The starting design is a 112-residue nanobody that sits against the strands and loops of PCu(A)C, a copper chaperone from Thermaceae, using all three CDRs and some framework. Every structure and binding outcome here is a prediction, with nothing measured.

Target sequence: MRWTALLVLMGVALAQPLRLEQGWVRRVPGDVTAAYMVLYNPGDRPVRIVGASSPIASRVEFHQTTRGGHDHHADLSAMRRVAALVVPARGRLEVLPGGYHLMLYGLREKNPRPLQEGQRVAITLRLEGGGSVTFSLPVETR

Starting nanobody: EVQLVESGGGLVQAGGSLRLSCVASGIILGLFLIAWYRQPPGNERDWVATIFGDIINYADSVKGRFTVSRDNAKNTLYLQMNSLEPEDTATYYCWDLPFDIWGQGTLVTVSS

Predicted structure:
Amino acid sequence: MRWTALLVLMGVALAQPLRLEQGWVRRVPGDVTAAYMVLYNPGDRPVRIVGASSPIASRVEFHQTTRGGHDHHADLSAMRRVAALVVPARGRLEVLPGGYHLMLYGLREKNPRPLQEGQRVAITLRLEGGGSVTFSLPVETR
Amino acid sequence: EVQLVESGGGLVQAGGSLRLSCVASGIILGLFLIAWYRQPPGNERDWVATIFGDIINYADSVKGRFTVSRDNAKNTLYLQMNSLEPEDTATYYCWDLPFDIWGQGTLVTVSS
Repeated sequence: MRWTALLVLMGVALAQPLRLEQGWVRRVPGDVTAAYMVLYNPGDRPVRIVGASSPIASRVEFHQTTRGGHDHHADLSAMRRVAALVVPARGRLEVLPGGYHLMLYGLREKNPRPLQEGQRVAITLRLEGGGSVTFSLPVETR
Repeated sequence: EVQLVESGGGLVQAGGSLRLSCVASGIILGLFLIAWYRQPPGNERDWVATIFGDIINYADSVKGRFTVSRDNAKNTLYLQMNSLEPEDTATYYCWDLPFDIWGQGTLVTVSS
């Protein structure tokens, strides 16, 4: 049934492993900034994000900000690199100030001018097991 | 609680120097991206400089005159401002990227 196969292909073609509910690149002049996003996973299995890239950056790293550390007695916040981000099955991952960050490096090498308010920036997320998803994010002062 | 407190502002004649301090609490300052911004009277905030680890960047208008440094033992960021010009008159703020927190600012006035 060619009509039924077309509907299946359209369903698969429109079913992205992750959906962007909001996101932006922080407008910070200089060589380093951050990107933020809220990702929804409509699927039945967790999605692991193991890398990221962007044409505006030479390198992208995942960072997590934690308060006081779970295994520490001091009430000091730290930021550390993490290898992967996980979007729960049927759930959301918040990459927002005070929590996770996508840190973008090498901006001056890649961009002859500082990023401008409203400029669109492509962010590609690489998924465990292969595949990727790309989002267009606005540059914003927030 | 994460706080940033700027100090060291004041009145200085053109050609003079001033050193600003930003004391951080609630974070390990050397592990965070921190920036200096300034807001001239009646204008928007302008970026001055950013430090993240060993990566330091300056706005073109201050490069060669301003120097950022960090004292990890005191959890303090410094902005050394030399060869000051009247156009450097502003309230100076330090800002923390990961928490998006601003200090209350310190006023620098450069007289002719």

Residues are numbered sequentially along each chain, not by an antibody scheme. CDR1 lies along target residues L76 to M79, while CDR2 covers the target's V32, M103 and Y105. CDR3 reaches from the target's R26 across to its T65 and H101. Each variant is built on the incumbent, the best design so far, and compared with it.

## Variant 1: I55T+D100S

Q: I55 in CDR2 rests on target V32 and Y105, and D100 in CDR3 forms a salt bridge with target R26. What does I55T+D100S do?

A: It badly underperforms in silico, and no reliable pose emerges. Losing either the hydrophobic contact or the charge pair could be responsible. The starting design remains the incumbent.

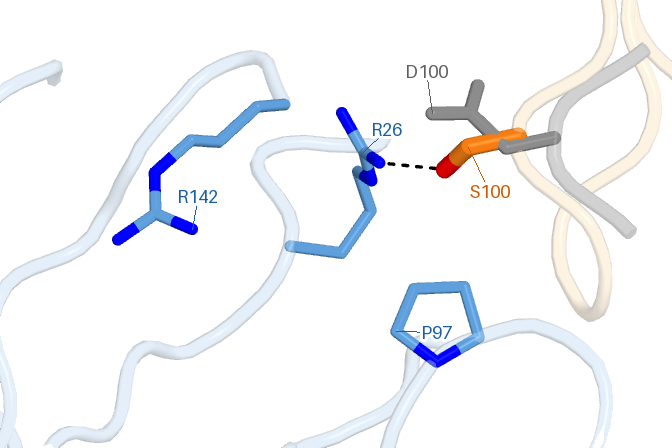
D100S near target R26, P97 and R142, with the old side chain gray, the new one orange and target residues blue. Dashes in these pictures mark polar contacts in a single prediction; the text goes by what most predictions agree on, which may be fewer bonds.

## Variant 2: P98N

Q: P98 in CDR3 touches target M79, and its backbone hydrogen bonds to target G98 and H101. How does P98N fare?

A: Predicted affinity is higher, and P98N is carried forward. Asparagine keeps the M79 contact and the backbone bond to G98, lies against H101, and hydrogen bonds to both H101 and target T65. A compact, neutral amide probably suits this partly polar spot.

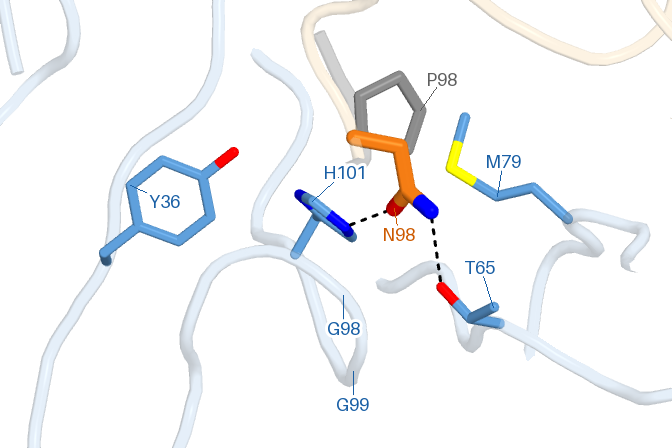
P98N among target Y36, T65, M79, G98 and H101.

## Variant 3: F32I+I55V

Q: F32 in CDR1 covers target S77, A78 and M79, while I55 meets target V32 and Y105. What comes of F32I+I55V?

A: By the model, this variant is much less likely to bind, and it is dropped. I32 no longer reaches S77, and V55 has no consistent contact. Both side chains shrink, probably leaving gaps that a new salt bridge between binder D60 and target R108 cannot offset.

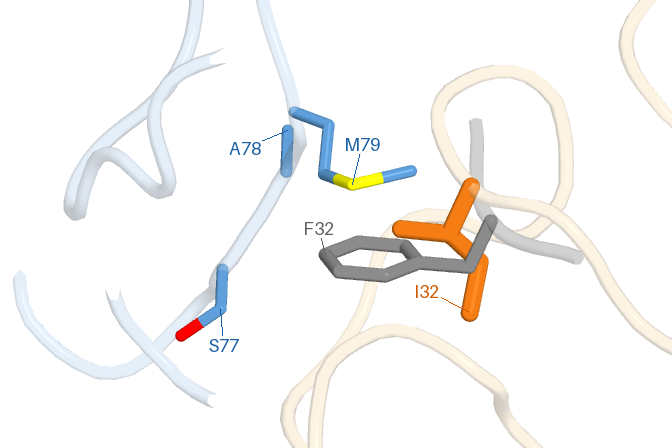
F32I beside target S77, A78 and M79.

## Variant 4: F32W

Q: How does F32W change things where phenylalanine lies over target S77, A78 and M79?

A: Predicted affinity falls steeply, and the model cannot place the nanobody with confidence. The larger indole may not fit a space that accommodates a phenyl ring. F32 stays.

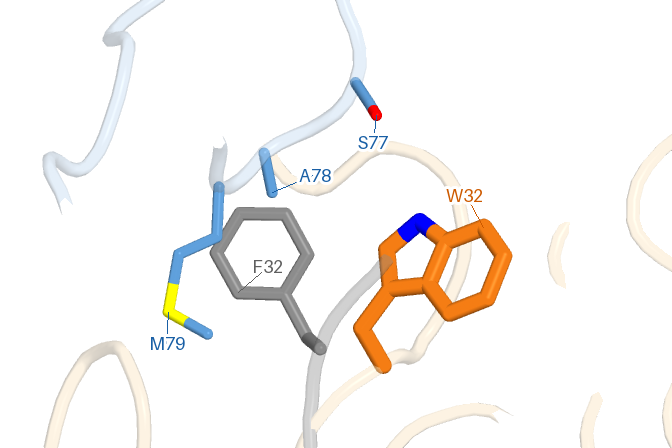
F32W beside target S77, A78 and M79.

## Variant 5: F52V

Q: F52 in CDR2 nestles among target V32, M79, M103 and Y105. What is the effect of F52V?

A: The variant underperforms in silico, so F52 is kept. Valine touches only V32, giving up both methionines and the tyrosine. It seems too short to span this hydrophobic patch.

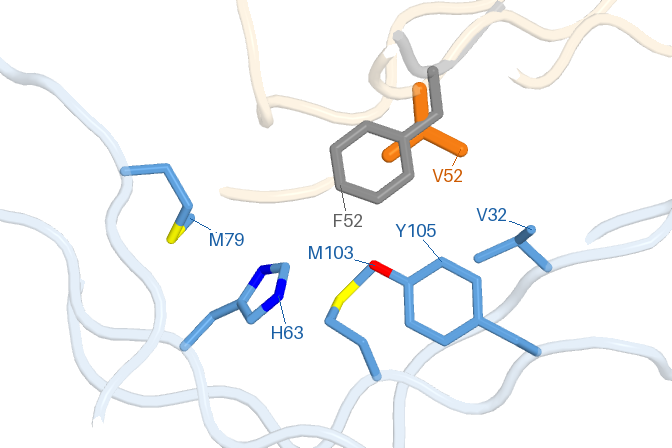
F52V with target V32, H63, M79, M103 and Y105.

## Variant 6: I28N+I55Y

Q: I28 in CDR1 leans on target L76 and shares a backbone hydrogen bond with target S77. I55 rests on target V32 and Y105. Where does I28N+I55Y land?

A: Its predicted affinity is far lower, and the incumbent stands. N28 keeps both contacts, though an amide is a poorer partner for leucine. Y55 leaves Y105 and hydrogen bonds to target D31, while binder N57 loses its bond to the D31 backbone. That rearrangement may be costly, but either mutation could be to blame.

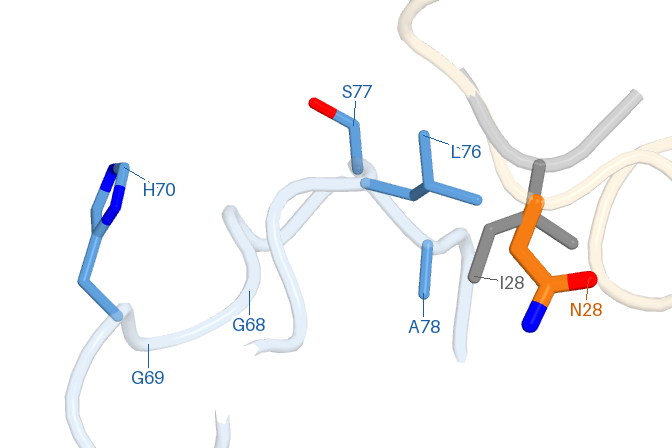
I28N near target H70, L76, S77 and A78.

## Variant 7: G26L+F52Y

Q: G26 in CDR1 makes a backbone hydrogen bond with target S77, and F52 sits among target V32, M79, M103 and Y105. What happens with G26L+F52Y?

A: The model finds binding much less likely and offers no dependable pose, so neither mutation is kept. Leucine might distort the start of CDR1, or the tyrosine hydroxyl might be buried without a partner.

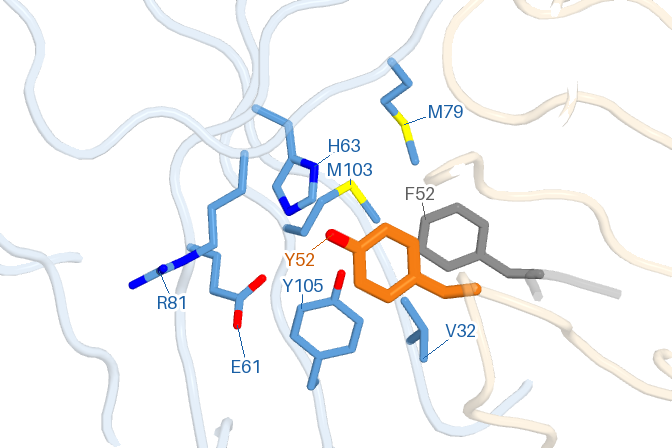
F52Y surrounded by target V32, H63, M79, M103 and Y105.

## Variant 8: G53E+F99L

Q: G53 in CDR2 has no regular target contact, while F99 in CDR3 lies against target T65, S77 and G98. How does G53E+F99L compare?

A: It outperforms the incumbent in silico, and both mutations join P98N. E53 hydrogen bonds to target Y105, while L99 only grazes its surroundings. Elsewhere, binder F32 reaches target T65, L33 reaches target M103, and the L97 backbone bonds to target R26, although N98 loses its hydrogen bonds to T65 and H101. The gain may come from the new bond or from this resettling, and neither mutation can claim it alone.

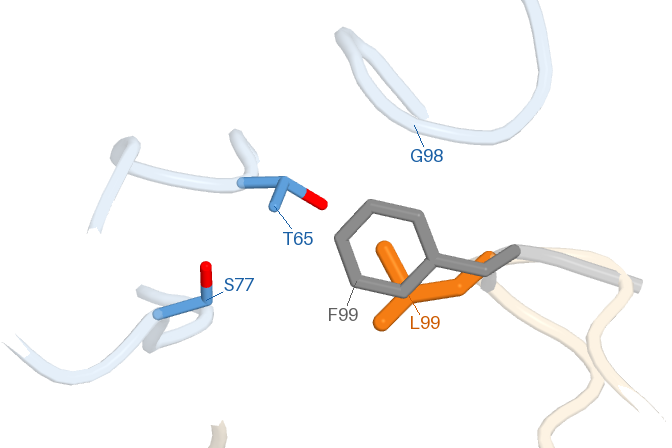
F99L next to target T65, S77 and G98.

## Variant 9: G26E

Q: G26 meets target S77 through its backbone. What does G26E do on its own?

A: Predicted affinity drops sharply, with no convincing pose, and glycine stays. As with the earlier leucine, the loop may lack room for a side chain or need a backbone shape that glycine adopts most easily.

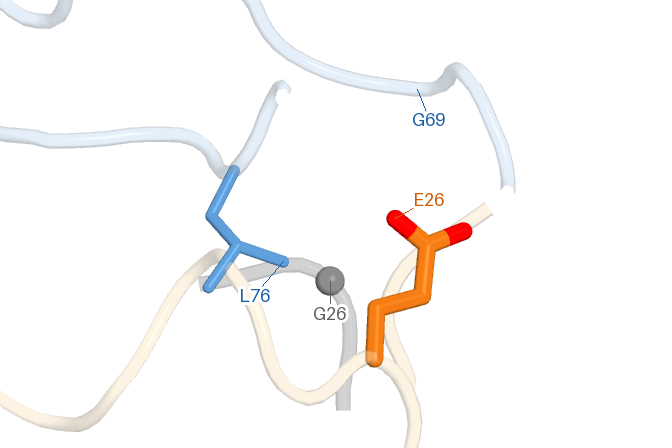
G26E, laid onto the incumbent's pose, near target G69 and L76.

## Variant 10: E53K

Q: E53 hydrogen bonds to target Y105. What follows when E53K reverses its charge?

A: By the model, the variant is more likely to bind, and it becomes the incumbent. K53 just brushes target H63 and Y105, and binder F52 loses touch with target V32. These contacts do not explain the gain, but they suggest the glutamate's hydrogen bond is dispensable.

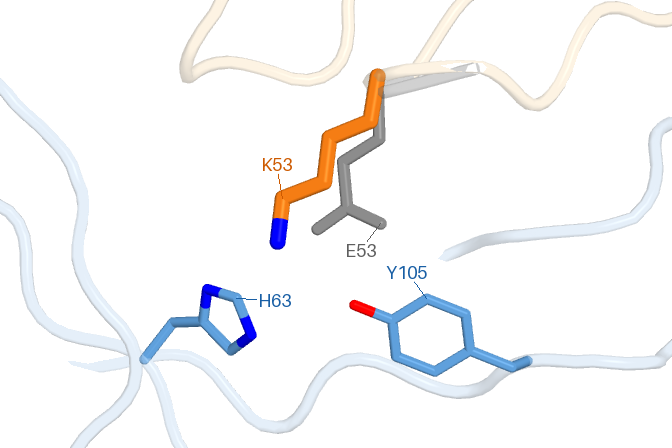
E53K beside target H63 and Y105.

## Variant 11: I27V+L97E

Q: I27 in CDR1 touches target S77. L97 in CDR3 lies against target R26 and V28, with a backbone bond to R26. What about I27V+L97E?

A: This pair underperforms by a wide margin in silico and is set aside. E97 gains a salt bridge with R26 and a hydrogen bond to target Y36, but leaves V28. V27 makes only faint contact, and binder N98 stops resting on target M79 and H101. The new polar bonds apparently do not repay the lost packing.

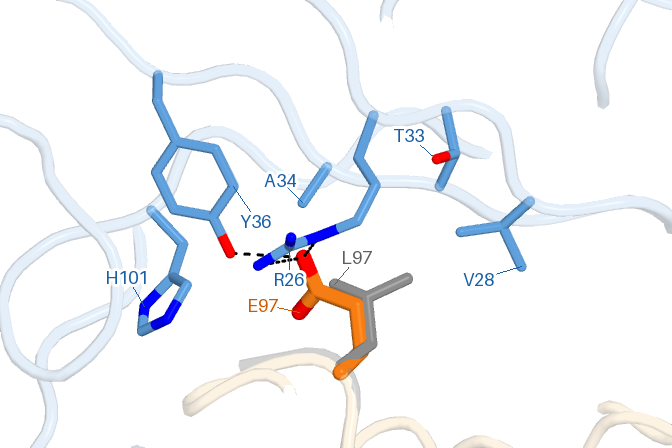
L97E among target R26, V28, T33, A34, Y36 and H101.

## Variant 12: G26S+D100W

Q: G26 bonds to the backbone of target S77, and D100 both touches and salt bridges with target R26. How does G26S+D100W turn out?

A: Predicted affinity is much lower, the pose is uncertain, and the incumbent is unchanged. Even serine may be too much at position 26, but tryptophan also removes the charge pair, so the causes cannot be separated.

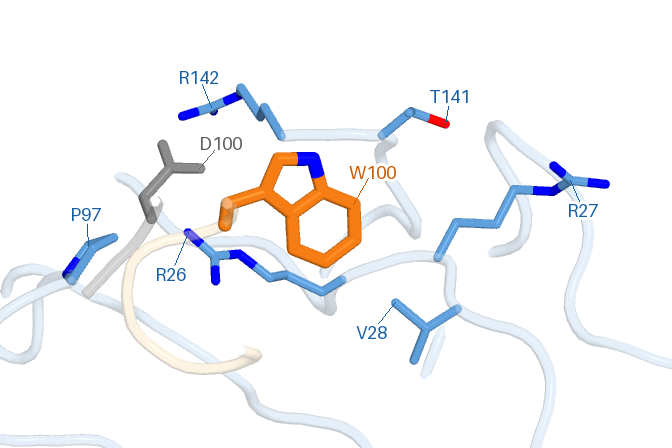
D100W near target R26, R27, V28, P97 and R142.

## Variant 13: N98H

Q: N98 now rests on target M79 and H101 and keeps its backbone bond to target G98. What does N98H bring?

A: The model rates binding far less likely, so asparagine stays. H98 retains those contacts, hydrogen bonds to H101 and reaches target M103. However, binder L33 loses M103, and L97 loses both target V28 and its backbone bond to target R26. The ring may gain its contacts by displacing its neighbors.

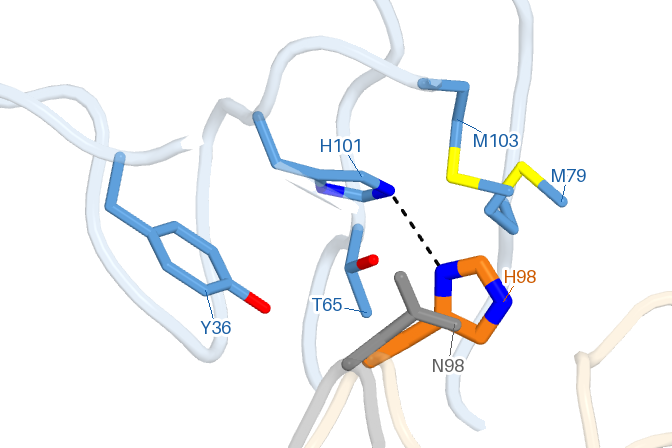
N98H among target Y36, T65, M79, H101 and M103.

## Variant 14: F52L+L99F

Q: F52 contacts target M79, M103 and Y105, and L99 touches target T65. What is the result of F52L+L99F?

A: It heavily underperforms in silico and is discarded. L52 touches target V32 and Y105 but, like valine, misses both methionines. F99 regains its earlier contacts, while binder L33 loses M103 and L97 slips off target V28. Poorer coverage of the methionines is plausible as a cause, though restoring F99 may contribute.

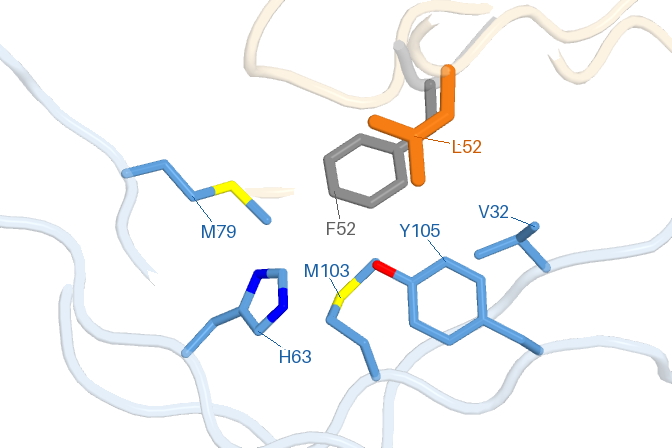
F52L with target V32, H63, M79, M103 and Y105.

## Variant 15: L97F+N98L

Q: L97 sits on target R26 and V28, and N98 on target M79 and H101. How does the more hydrophobic L97F+N98L perform?

A: Predicted affinity is far below the incumbent's, so neither mutation is adopted. The pose shifts, with F97 on target T33, A34 and M103, and L98 on target T65 and M79. Binder G26 and I28 both lose their backbone bonds to target S77, suggesting that repacking CDR3 pulls CDR1 out of register.

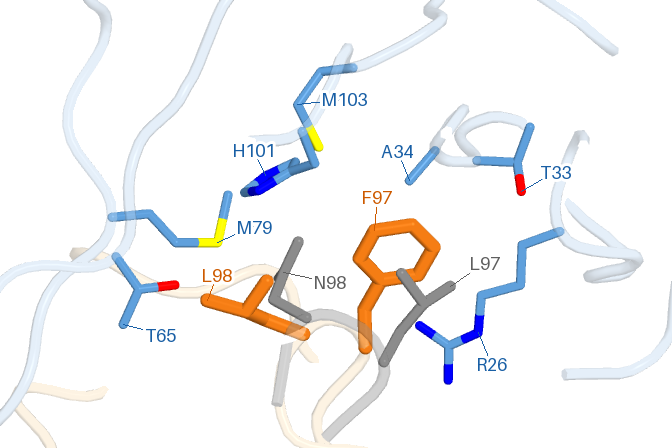
L97F+N98L among target R26, T33, A34, T65, M79, H101 and M103.

## Variant 16: I55V

Q: I55 still rests on target V32 and Y105. What does I55V do by itself?

A: The variant is less likely to bind, by the model, and I55 is retained. Valine loses Y105 and only skims target D31 and V32. Isoleucine's extra carbon probably helps bridge the patch, and since the larger tyrosine also misses Y105, shape seems to matter alongside size.

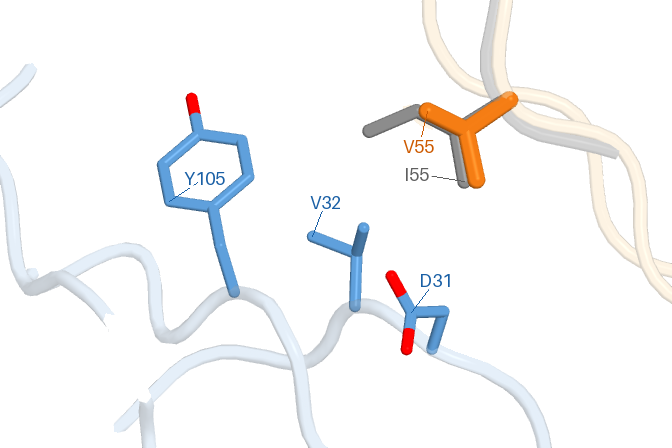
I55V beside target D31, V32 and Y105.

## Variant 17: N98D

Q: N98D keeps nearly the same shape against target M79 and H101 but adds a negative charge. How does it fare?

A: It underperforms severely in silico, with no trustworthy pose, and is rejected. A carboxylate may be costly to bury beside methionine, and it lacks the amide's hydrogen bond donor.

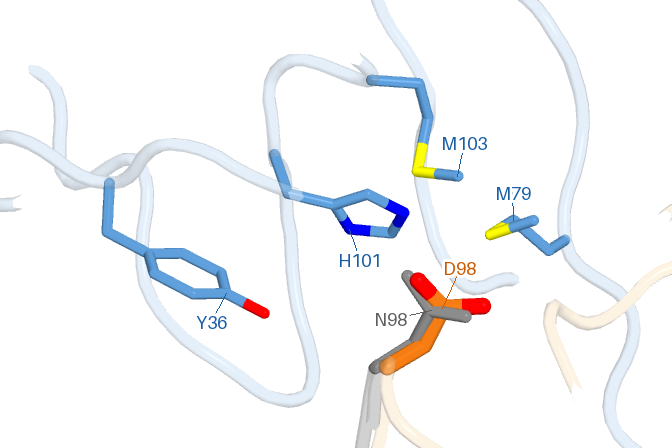
N98D near target Y36, M79, H101 and M103.

## What this target wants

The best design is variant 10, which carries G53K+F99L+P98N relative to the start. It has a confidently modelled interface and far outperforms the starting nanobody in silico.

Final sequence: EVQLVESGGGLVQAGGSLRLSCVASGIILGLFLIAWYRQPPGNERDWVATIFKDIINYADSVKGRFTVSRDNAKNTLYLQMNSLEPEDTATYYCWDLNLDIWGQGTLVTVSS

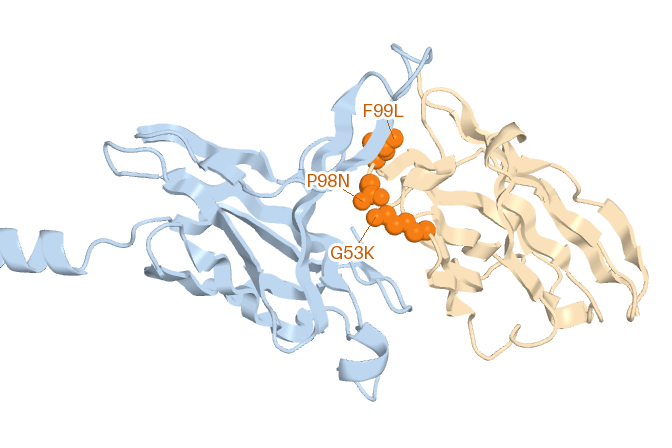
The final complex, with the target pale blue, the binder pale orange and the side chains that differ from the start as orange spheres.

The predictions favor a CDR1 that pairs with the backbone of target S77 through G26 and I28, with glycine kept at 26 and phenylalanine at 32. In CDR2, they favor phenylalanine at 52 to cover target M79, M103 and Y105, and isoleucine at 55 to bridge target V32 and Y105. Lysine is preferred to glutamate at 53, for reasons the contacts leave open.

In CDR3, position 98 does best with a small, neutral, polar asparagine against target M79 and H101. The best design also has L97 on target R26 and V28, L99 on target T65, and D100 paired with R26, although none of these three positions is tested alone.

The changes to avoid, by the model, are a side chain at 26, tryptophan at 32, smaller residues at 52 or 55, and histidine or aspartate at 98. An added hydrogen bond or salt bridge seems worth little when it comes at the expense of the surrounding packing.